# Side-chain changes in a minibinder against Gallaecimonas phosphoglycolate phosphatase

The target was phosphoglycolate phosphatase from Gallaecimonas.

Target sequence: MIKAVAFDLDGTLVHSLPDLVWAANAMRRQLGLAAVGEDKVSQWVGNGISKLVERASQELGEAPQALALFEAAYQSHLAVASRPYDGALAVLTELGRRGFALALVTNKASRFAIPLVRDLGLEPHFEHILCGDSLAAKKPDPLPLTWLCQRFDLAPAELLMVGDSKNDIQAAQAAGCPSVGLTGGYNYGEDIGLSNPDFTLDSLAALLELPALQQR

Starting minibinder sequence: QLVNLSEYLTDDQFERIVAFSRRLLALAQSGDAGDQAEYRRLQPAFKERFRAFLQSPEDPEKLRELMELVAQ

Structure prediction before any mutation:
């Protein structure tokens, strides 16, 4: 019986890609590189800012200033064009009303994730927010989910992981937690179904129809 | 689906938007009450105009309105 739900941020609750594209292109311009579009940048999202920057500057091989350039641009353009996906706030509100404990588990660093979720009105819904720098390991390592099981006093089977990338599904499988894969997020151009989530859904609103999430 | 902003912005326009966003960040991080008030005035306007530009990048009025704000 599910008692808690953990959510990813980028590509799951928030369409954050437009601000990431802006920051990537601000960095790339300062490095003398051509601009890139959303399709390419979406393939770089999911393993934290450091990995995104590595991918977004790979034409140069070594680019020691790239991370600082990206972070400065992203920090100054963090929640300008980012928006919650349709139904995100309503789903979080309704799951809370049904008695589920809610947590956020993101590989995004806290200095970006926390201001973003505050600006978008998401922060009050979560009992715990785990960012890429919160623990010794991040997704696909199971640690964020095993940590939550301890904090919620739950068996792994009682914590549902909801995410849009194989990192989320792999973390859940390694922790022994059930998982939902959402289509339409940022999964490296790959079908989330190939990671074998327990459920594949096309929208956040579809979560409210899962038998396991009807009432706690 | 694919949005390439370099097709719609000159290098100068891009630089001015970056500079404005950095100015907003500095206002937000300031301990001065006047800077905080200016941030609360400018940030929502920037958000609105940048989003409008993204939604209709071919519309010259959207870019003009954005650039008027960032010139302040």
């Amino acid at each position: 019986m599910i008692k808690a739900v953990a959510f990813d941020l980028d590509g799951t609750l928030v369409h954050s890609l437009p601000d990431l594209v802006w920051a990537a292109n601000a960095m790339r311009r300062q490095l003398g590189l051509a601009a890139v579009g959303e399709d390419k940048v979406s393939q770089w999202v999911g393993n934290g800012i450091s990995k995104l920057v590595e991918r977004a500057s790979q034409e140069l091989g070594e680019a020691p200033q790239a991370l600082a350039l990206f972070e400065a641009a992203y920090q100054s353009h963090l929640a300008v064009a980012s928006r919650p996906y349709d139904g995100a706030l309503a789903v979080l509100t309704e799951l809370g009303r049904r008695g589920f404990a809610l947590a956020l588990v993101t590989n995004k660093a806290s200095r970006f994730a926390i201001p973003l979720v505050r600006d978008l009105g998401l922060e009050p819904h979560f009992e715990h927010i785990l960012c890429g720098d919160s623990l010794a390991a991040k997704k696909p390592d199971p640690l964020p989910l095993t940590w939550l099981c301890q904090r919620f006093d739950l068996a792994p089977a009682e914590l549902l992981m909801v995410g849009d990338s194989k990192n989320d599904i792999q973390a859940a499988q390694a922790a022994g937690c059930p998982s939902v894969g959402l289509t339409g997020g940022y999964n490296y151009g790959e079908d989330i179904g190939l990671s074998n989530p327990d459920f594949t859904l096309d929208s956040l609103a579809a979560l409210l129809e899962l038998p396991a999430l009807q009432q706690r | 689906q694919l949005v390439n902003l370099s097709e719609y912005l000159t290098d100068d326009q891009f630089e001015r938007i970056v500079a404005f966003s950095r100015r907003l960040l500095a206002l937000a991080q300031s301990g001065d009450a006047g800077d905080q008030a200016e941030y609360r005035r400018l940030q929502p306007a920037f958000k609105e105009r940048f989003r409008a530009f993204l939604q209709s990048p071919e519309d010259p009025e959207k870019l003009r309105e954005l650039m008027e704000l960032v010139a302040q």

Every structure and effect described here was computed rather than measured, and reflects how a predictive model judged the interface.

## 1. Mutant R51Y

The change R51Y, in helix 2 of the binder, was predicted to be very harmful. In the starting design, R51 had hydrogen-bonded to the backbone of target V80 and S82 and lain against target R83, despite their shared positive charge. With tyrosine, the binder could not be placed reliably on the target. Tyrosine cannot reproduce arginine's array of hydrogen-bond donors, on which the starting interface may have depended. The starting design remained the current lead.

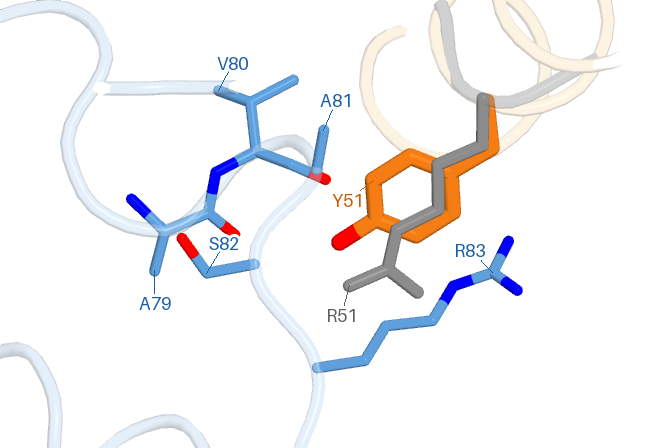
Binder change R51Y laid onto the earlier pose, with the old side chain in gray, the new one in orange and target residues A79 to R83 in blue. Each close-up shows one of several predicted models, with close polar atoms joined by dashes; the text counts only contacts that most of the models share.

## 2. Mutant K47H

The modelled interface deteriorated sharply with K47H, also in helix 2. Binder K47 had formed a salt bridge with target D119, donated a hydrogen bond to the backbone of target A79 and rested on target V80. Histidine is shorter and mostly uncharged, so it probably lacked both the reach and the charge for this role. No dependable binding pose emerged, and lysine was kept.

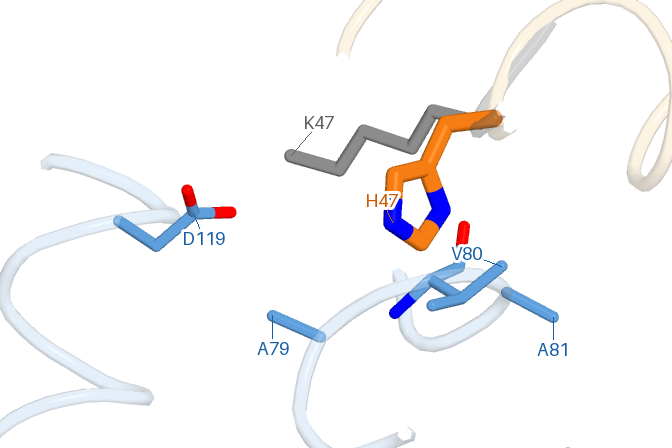
Binder change K47H superimposed on the earlier pose, with target A79, V80, A81 and D119.

## 3. Mutant F14Q

In helix 1, F14Q caused a large deterioration of the modelled interface. The ring of binder F14 had covered W22, N25, A26 and R29 along a target helix. The mutant's position on the target was uncertain, plausibly because a smaller, polar amide could not replace that broad nonpolar surface. The change was discarded.

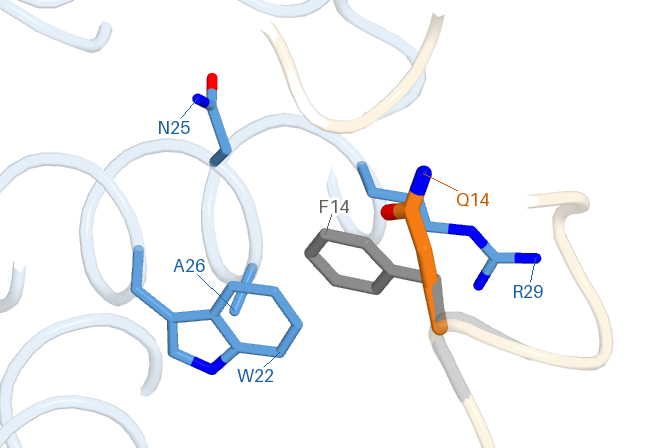
Binder change F14Q laid onto the earlier pose, beside target W22, N25, A26 and R29.

## 4. Mutant R51Q

A second change at binder position 51, R51Q, was predicted to be strongly harmful. Glutamine removed the positive charge near target R83, yet the model found no convincing complex. Although glutamine can donate hydrogen bonds, it may have been too short to reach the backbone of target V80 and S82, contacts that this version of the binder appeared to need. The current lead was unchanged.

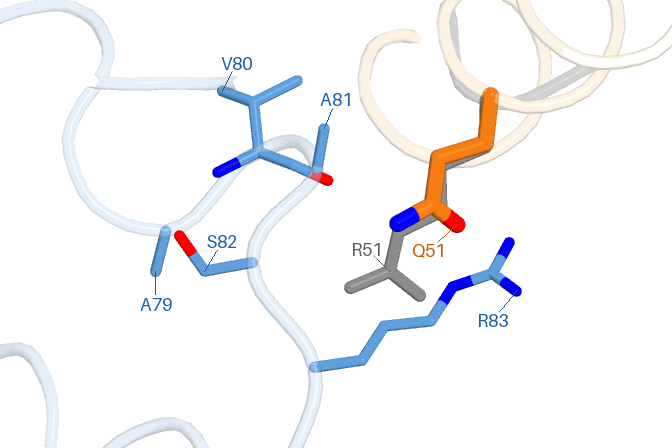
Binder change R51Q overlaid on the earlier pose, near target V80, S82 and R83.

## 5. Mutant Q43R

The modelled interface improved with Q43R in helix 2. Binder Q43 had made no consistent contact with the target, whereas arginine formed a salt bridge with target D119, already the partner of binder K47. The long, positive side chain presumably put an idle position to use, enough to outweigh the loss of a hydrogen bond between binder S21 and target S76. This mutant became the current lead.

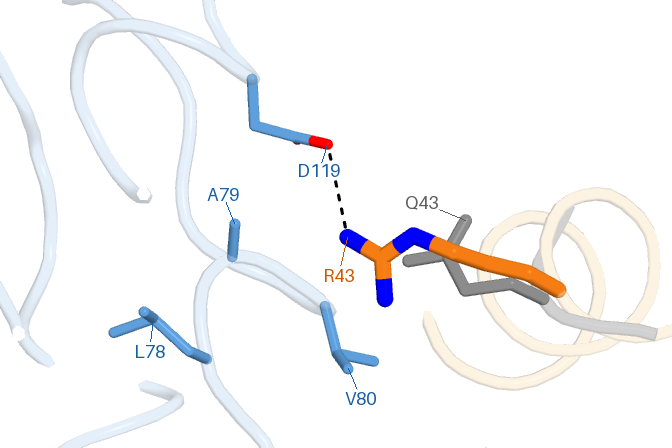
Binder change Q43R, with target L78, A79, V80 and D119.

## 6. Mutant L25T

L25T, in helix 1 of the new lead, was predicted to be severely harmful. Binder L25 had lain across target Q75 and S76, and without it the binder had no well-defined placement. Threonine is shorter, more polar and less favorable in a helix, so either lost packing or a less stable helix could have been responsible. Leucine was retained.

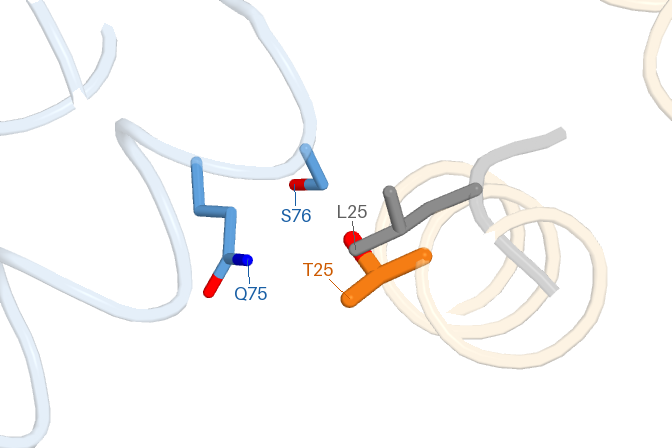
Binder change L25T, next to target Q75 and S76.

## 7. Mutant L54Y

With L54Y in helix 2, the modelled interface improved greatly. Binder L54 had only grazed target P18 and A81, while tyrosine packed against target P18 and E38 and hydrogen-bonded to the latter. A longer aromatic side chain with a polar tip apparently suited a site bordered by a proline ring and a carboxylate.

Elsewhere, binder L2 came to rest on target D39, binder S21 regained its hydrogen bond to target S76, and binder R51 gained one to the backbone of target A79. The current lead now carried Q43R and L54Y.

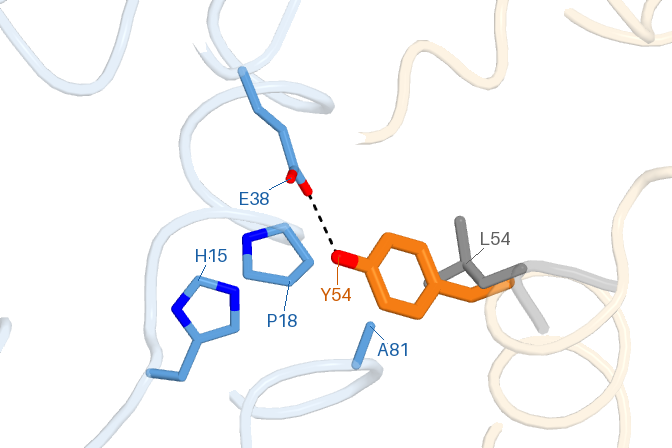
Binder change L54Y, among target H15, P18, E38 and A81.

## 8. Mutant F50L

The helix 2 change F50L made the modelled interface deteriorate markedly. Binder F50 had touched target W22, H77, V80 and A81, bridging two separate stretches of the target chain. The leucine mutant could not be positioned with confidence. Hydrophobicity alone therefore seemed insufficient, and the size and flat shape of the ring probably mattered. The change was not adopted.

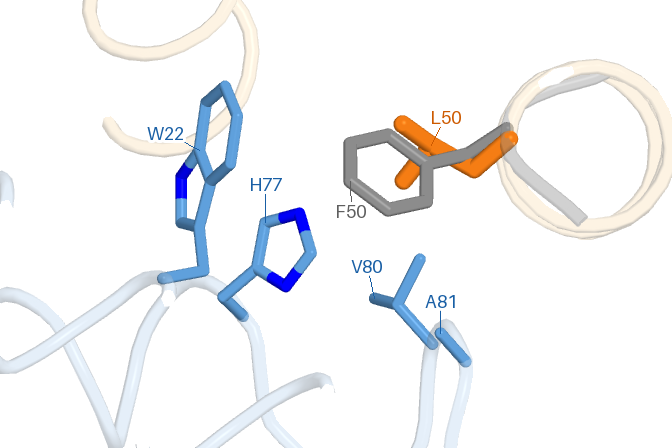
Binder change F50L laid onto the earlier pose, with target W22, H77, V80 and A81.

## 9. Mutant Q55M

Q55M, further along helix 2, was predicted to be harmless but brought no gain. Glutamine and methionine both merely brushed target R83, which suggested a peripheral position. The hydrogen bond from binder R51 to the backbone of target A79 disappeared without evident cost. The current lead kept Q55.

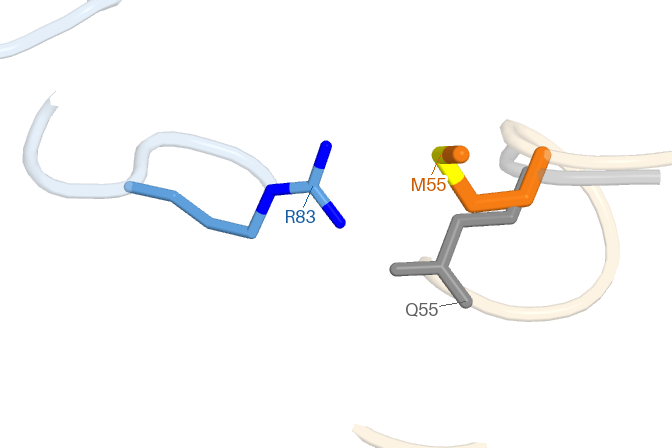
Binder change Q55M, beside target R83.

## 10. Mutant V3P

A steep deterioration of the modelled interface followed V3P, in the binder's N-terminal loop. The backbone of binder V3 had hydrogen-bonded to target E38, but proline held no lasting contact. Binder L2 also lost its packing against target D39, as did binder L5 against target W22. Proline lacks an amide hydrogen and restricts the backbone, so it probably both removed the bond and displaced the loop. Valine stayed.

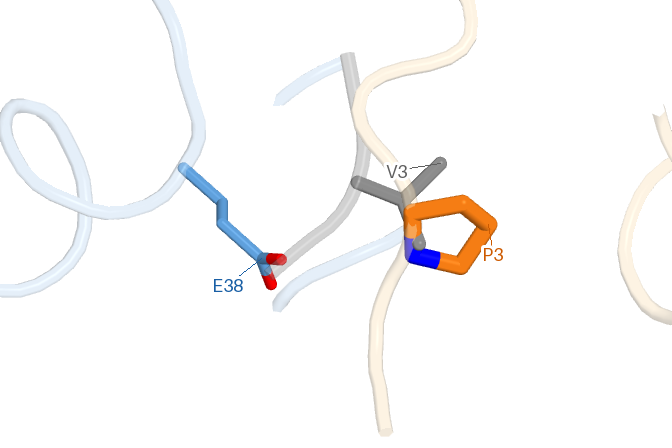
Binder change V3P, with target E38.

## 11. Mutant L2I

The neighboring loop change L2I left the modelled interface about as favorable as before. Binder L2 had contacted target E38 and D39, and isoleucine contacted only D39. The exact shape of this side chain seemed to matter little, and the current lead was not replaced.

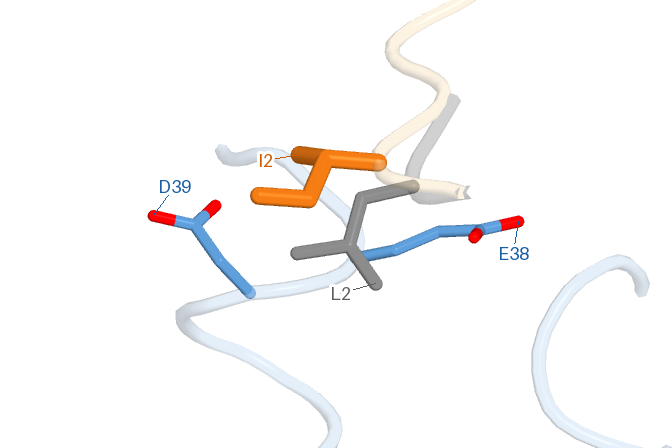
Binder change L2I, near target E38 and D39.

## 12. Mutant R51Y

Made in the lead carrying Q43R and L54Y, R51Y was predicted to be helpful. Binder R51 had hydrogen-bonded to the backbone of target A79, V80 and S82, but had held its charge close to target R83. Tyrosine gave up those bonds and settled against target A81 and R83 without that repulsion. Binder E15 also gained contact with target R29.

The same change had been very harmful in the starting design. One interpretation is that the added contacts of binder R43 and Y54 made the bonds from R51 dispensable, although no mutant separated their roles in this reversal. R51Y was carried forward into the current lead.

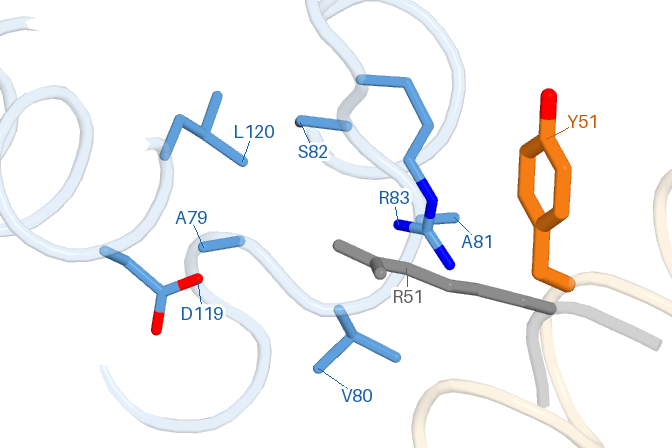
Binder change R51Y, with target A79 to R83, D119 and L120.

## 13. Mutant L2G

Removing a loop side chain through L2G was predicted to be neutral. The packing of binder L2 against target D39 gave way to a hydrogen bond from the glycine backbone to the same residue, while binder V3 lost its backbone hydrogen bond to target E38. These effects may have roughly cancelled. The current lead retained L2.

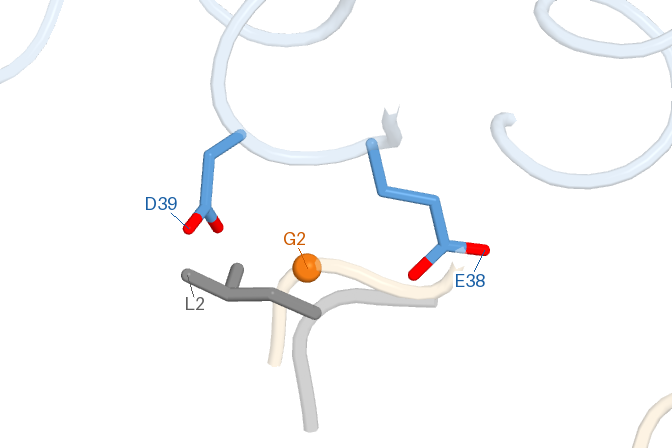
Binder change L2G, alongside target E38 and D39.

## 14. Mutant F50W

The modelled interface deteriorated with F50W in helix 2. Tryptophan kept the contacts with target W22, H77, V80 and A81 and added a hydrogen bond to H77, so its own contacts did not explain the result. However, packing was lost between binder V3 and target E38, and between binder L5 and target W22. The larger ring may have disturbed the seating of the loop. Phenylalanine was kept.

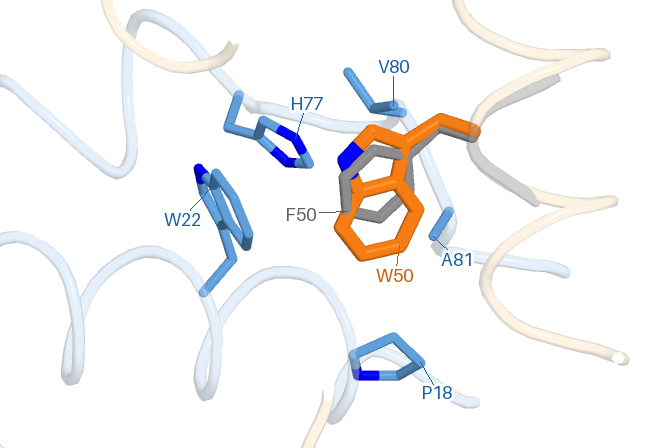
Binder change F50W, among target P18, W22, H77, V80 and A81.

## 15. Mutant Q1N

Q1N, at the tip of the binder's loop, was predicted to make no appreciable difference. Both amide side chains made only glancing contact with target E38. Binder V3 no longer packed against that residue, with little apparent consequence, and the change was not carried forward.

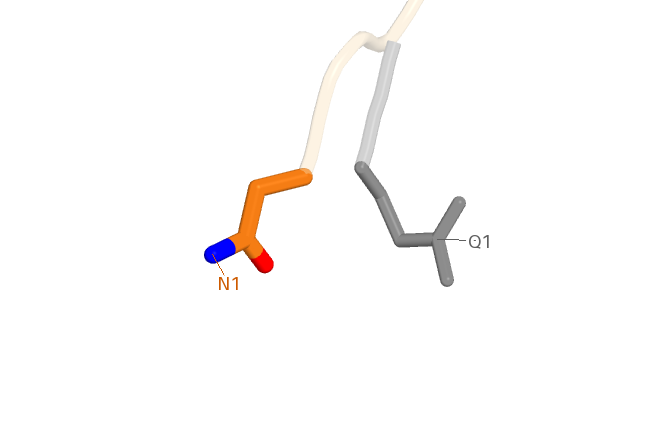
Binder change Q1N, with no target residue close enough to be drawn.

## The resulting design and what the predictions favored

The best design combined Q43R, R51Y and L54Y. Its modelled interface was confidently predicted and greatly improved over that of the starting design.

Final sequence: QLVNLSEYLTDDQFERIVAFSRRLLALAQSGDAGDQAEYRRLRPAFKERFYAFYQSPEDPEKLRELMELVAQ

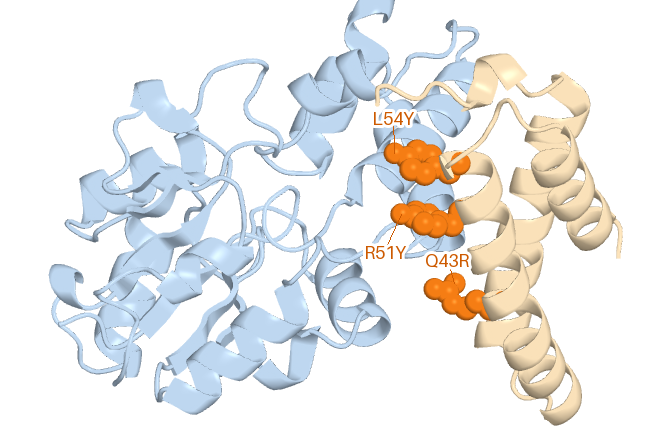
The whole final complex, with the target in pale blue, the binder in pale orange and the side chains that differ from the start as orange spheres.

The predictions favored a nonpolar core around target W22, formed by binder F14 and F50 with L5, L9, I17 and V18. Phenylalanine was preferred to glutamine at binder position 14, and to both leucine and tryptophan at position 50. Against target Q75 and S76, binder position 25 favored leucine over threonine.

Around this core, the predictions favored long, positive side chains at binder positions 43 and 47, both paired with target D119, and a tyrosine at position 54 that reached target P18 and E38. Tyrosine at binder position 51 suited target A81 and R83, but only in the background containing R43 and Y54, so a change rejected in one design may merit retesting in another.

Binder positions 1, 2 and 55 tolerated the changes tried without predicted benefit. The changes to avoid, according to the model, were shrinking the nonpolar anchors or making them polar, enlarging binder F50, replacing binder K47 with a short, largely neutral residue, and placing proline at binder position 3, where the loop backbone met target E38.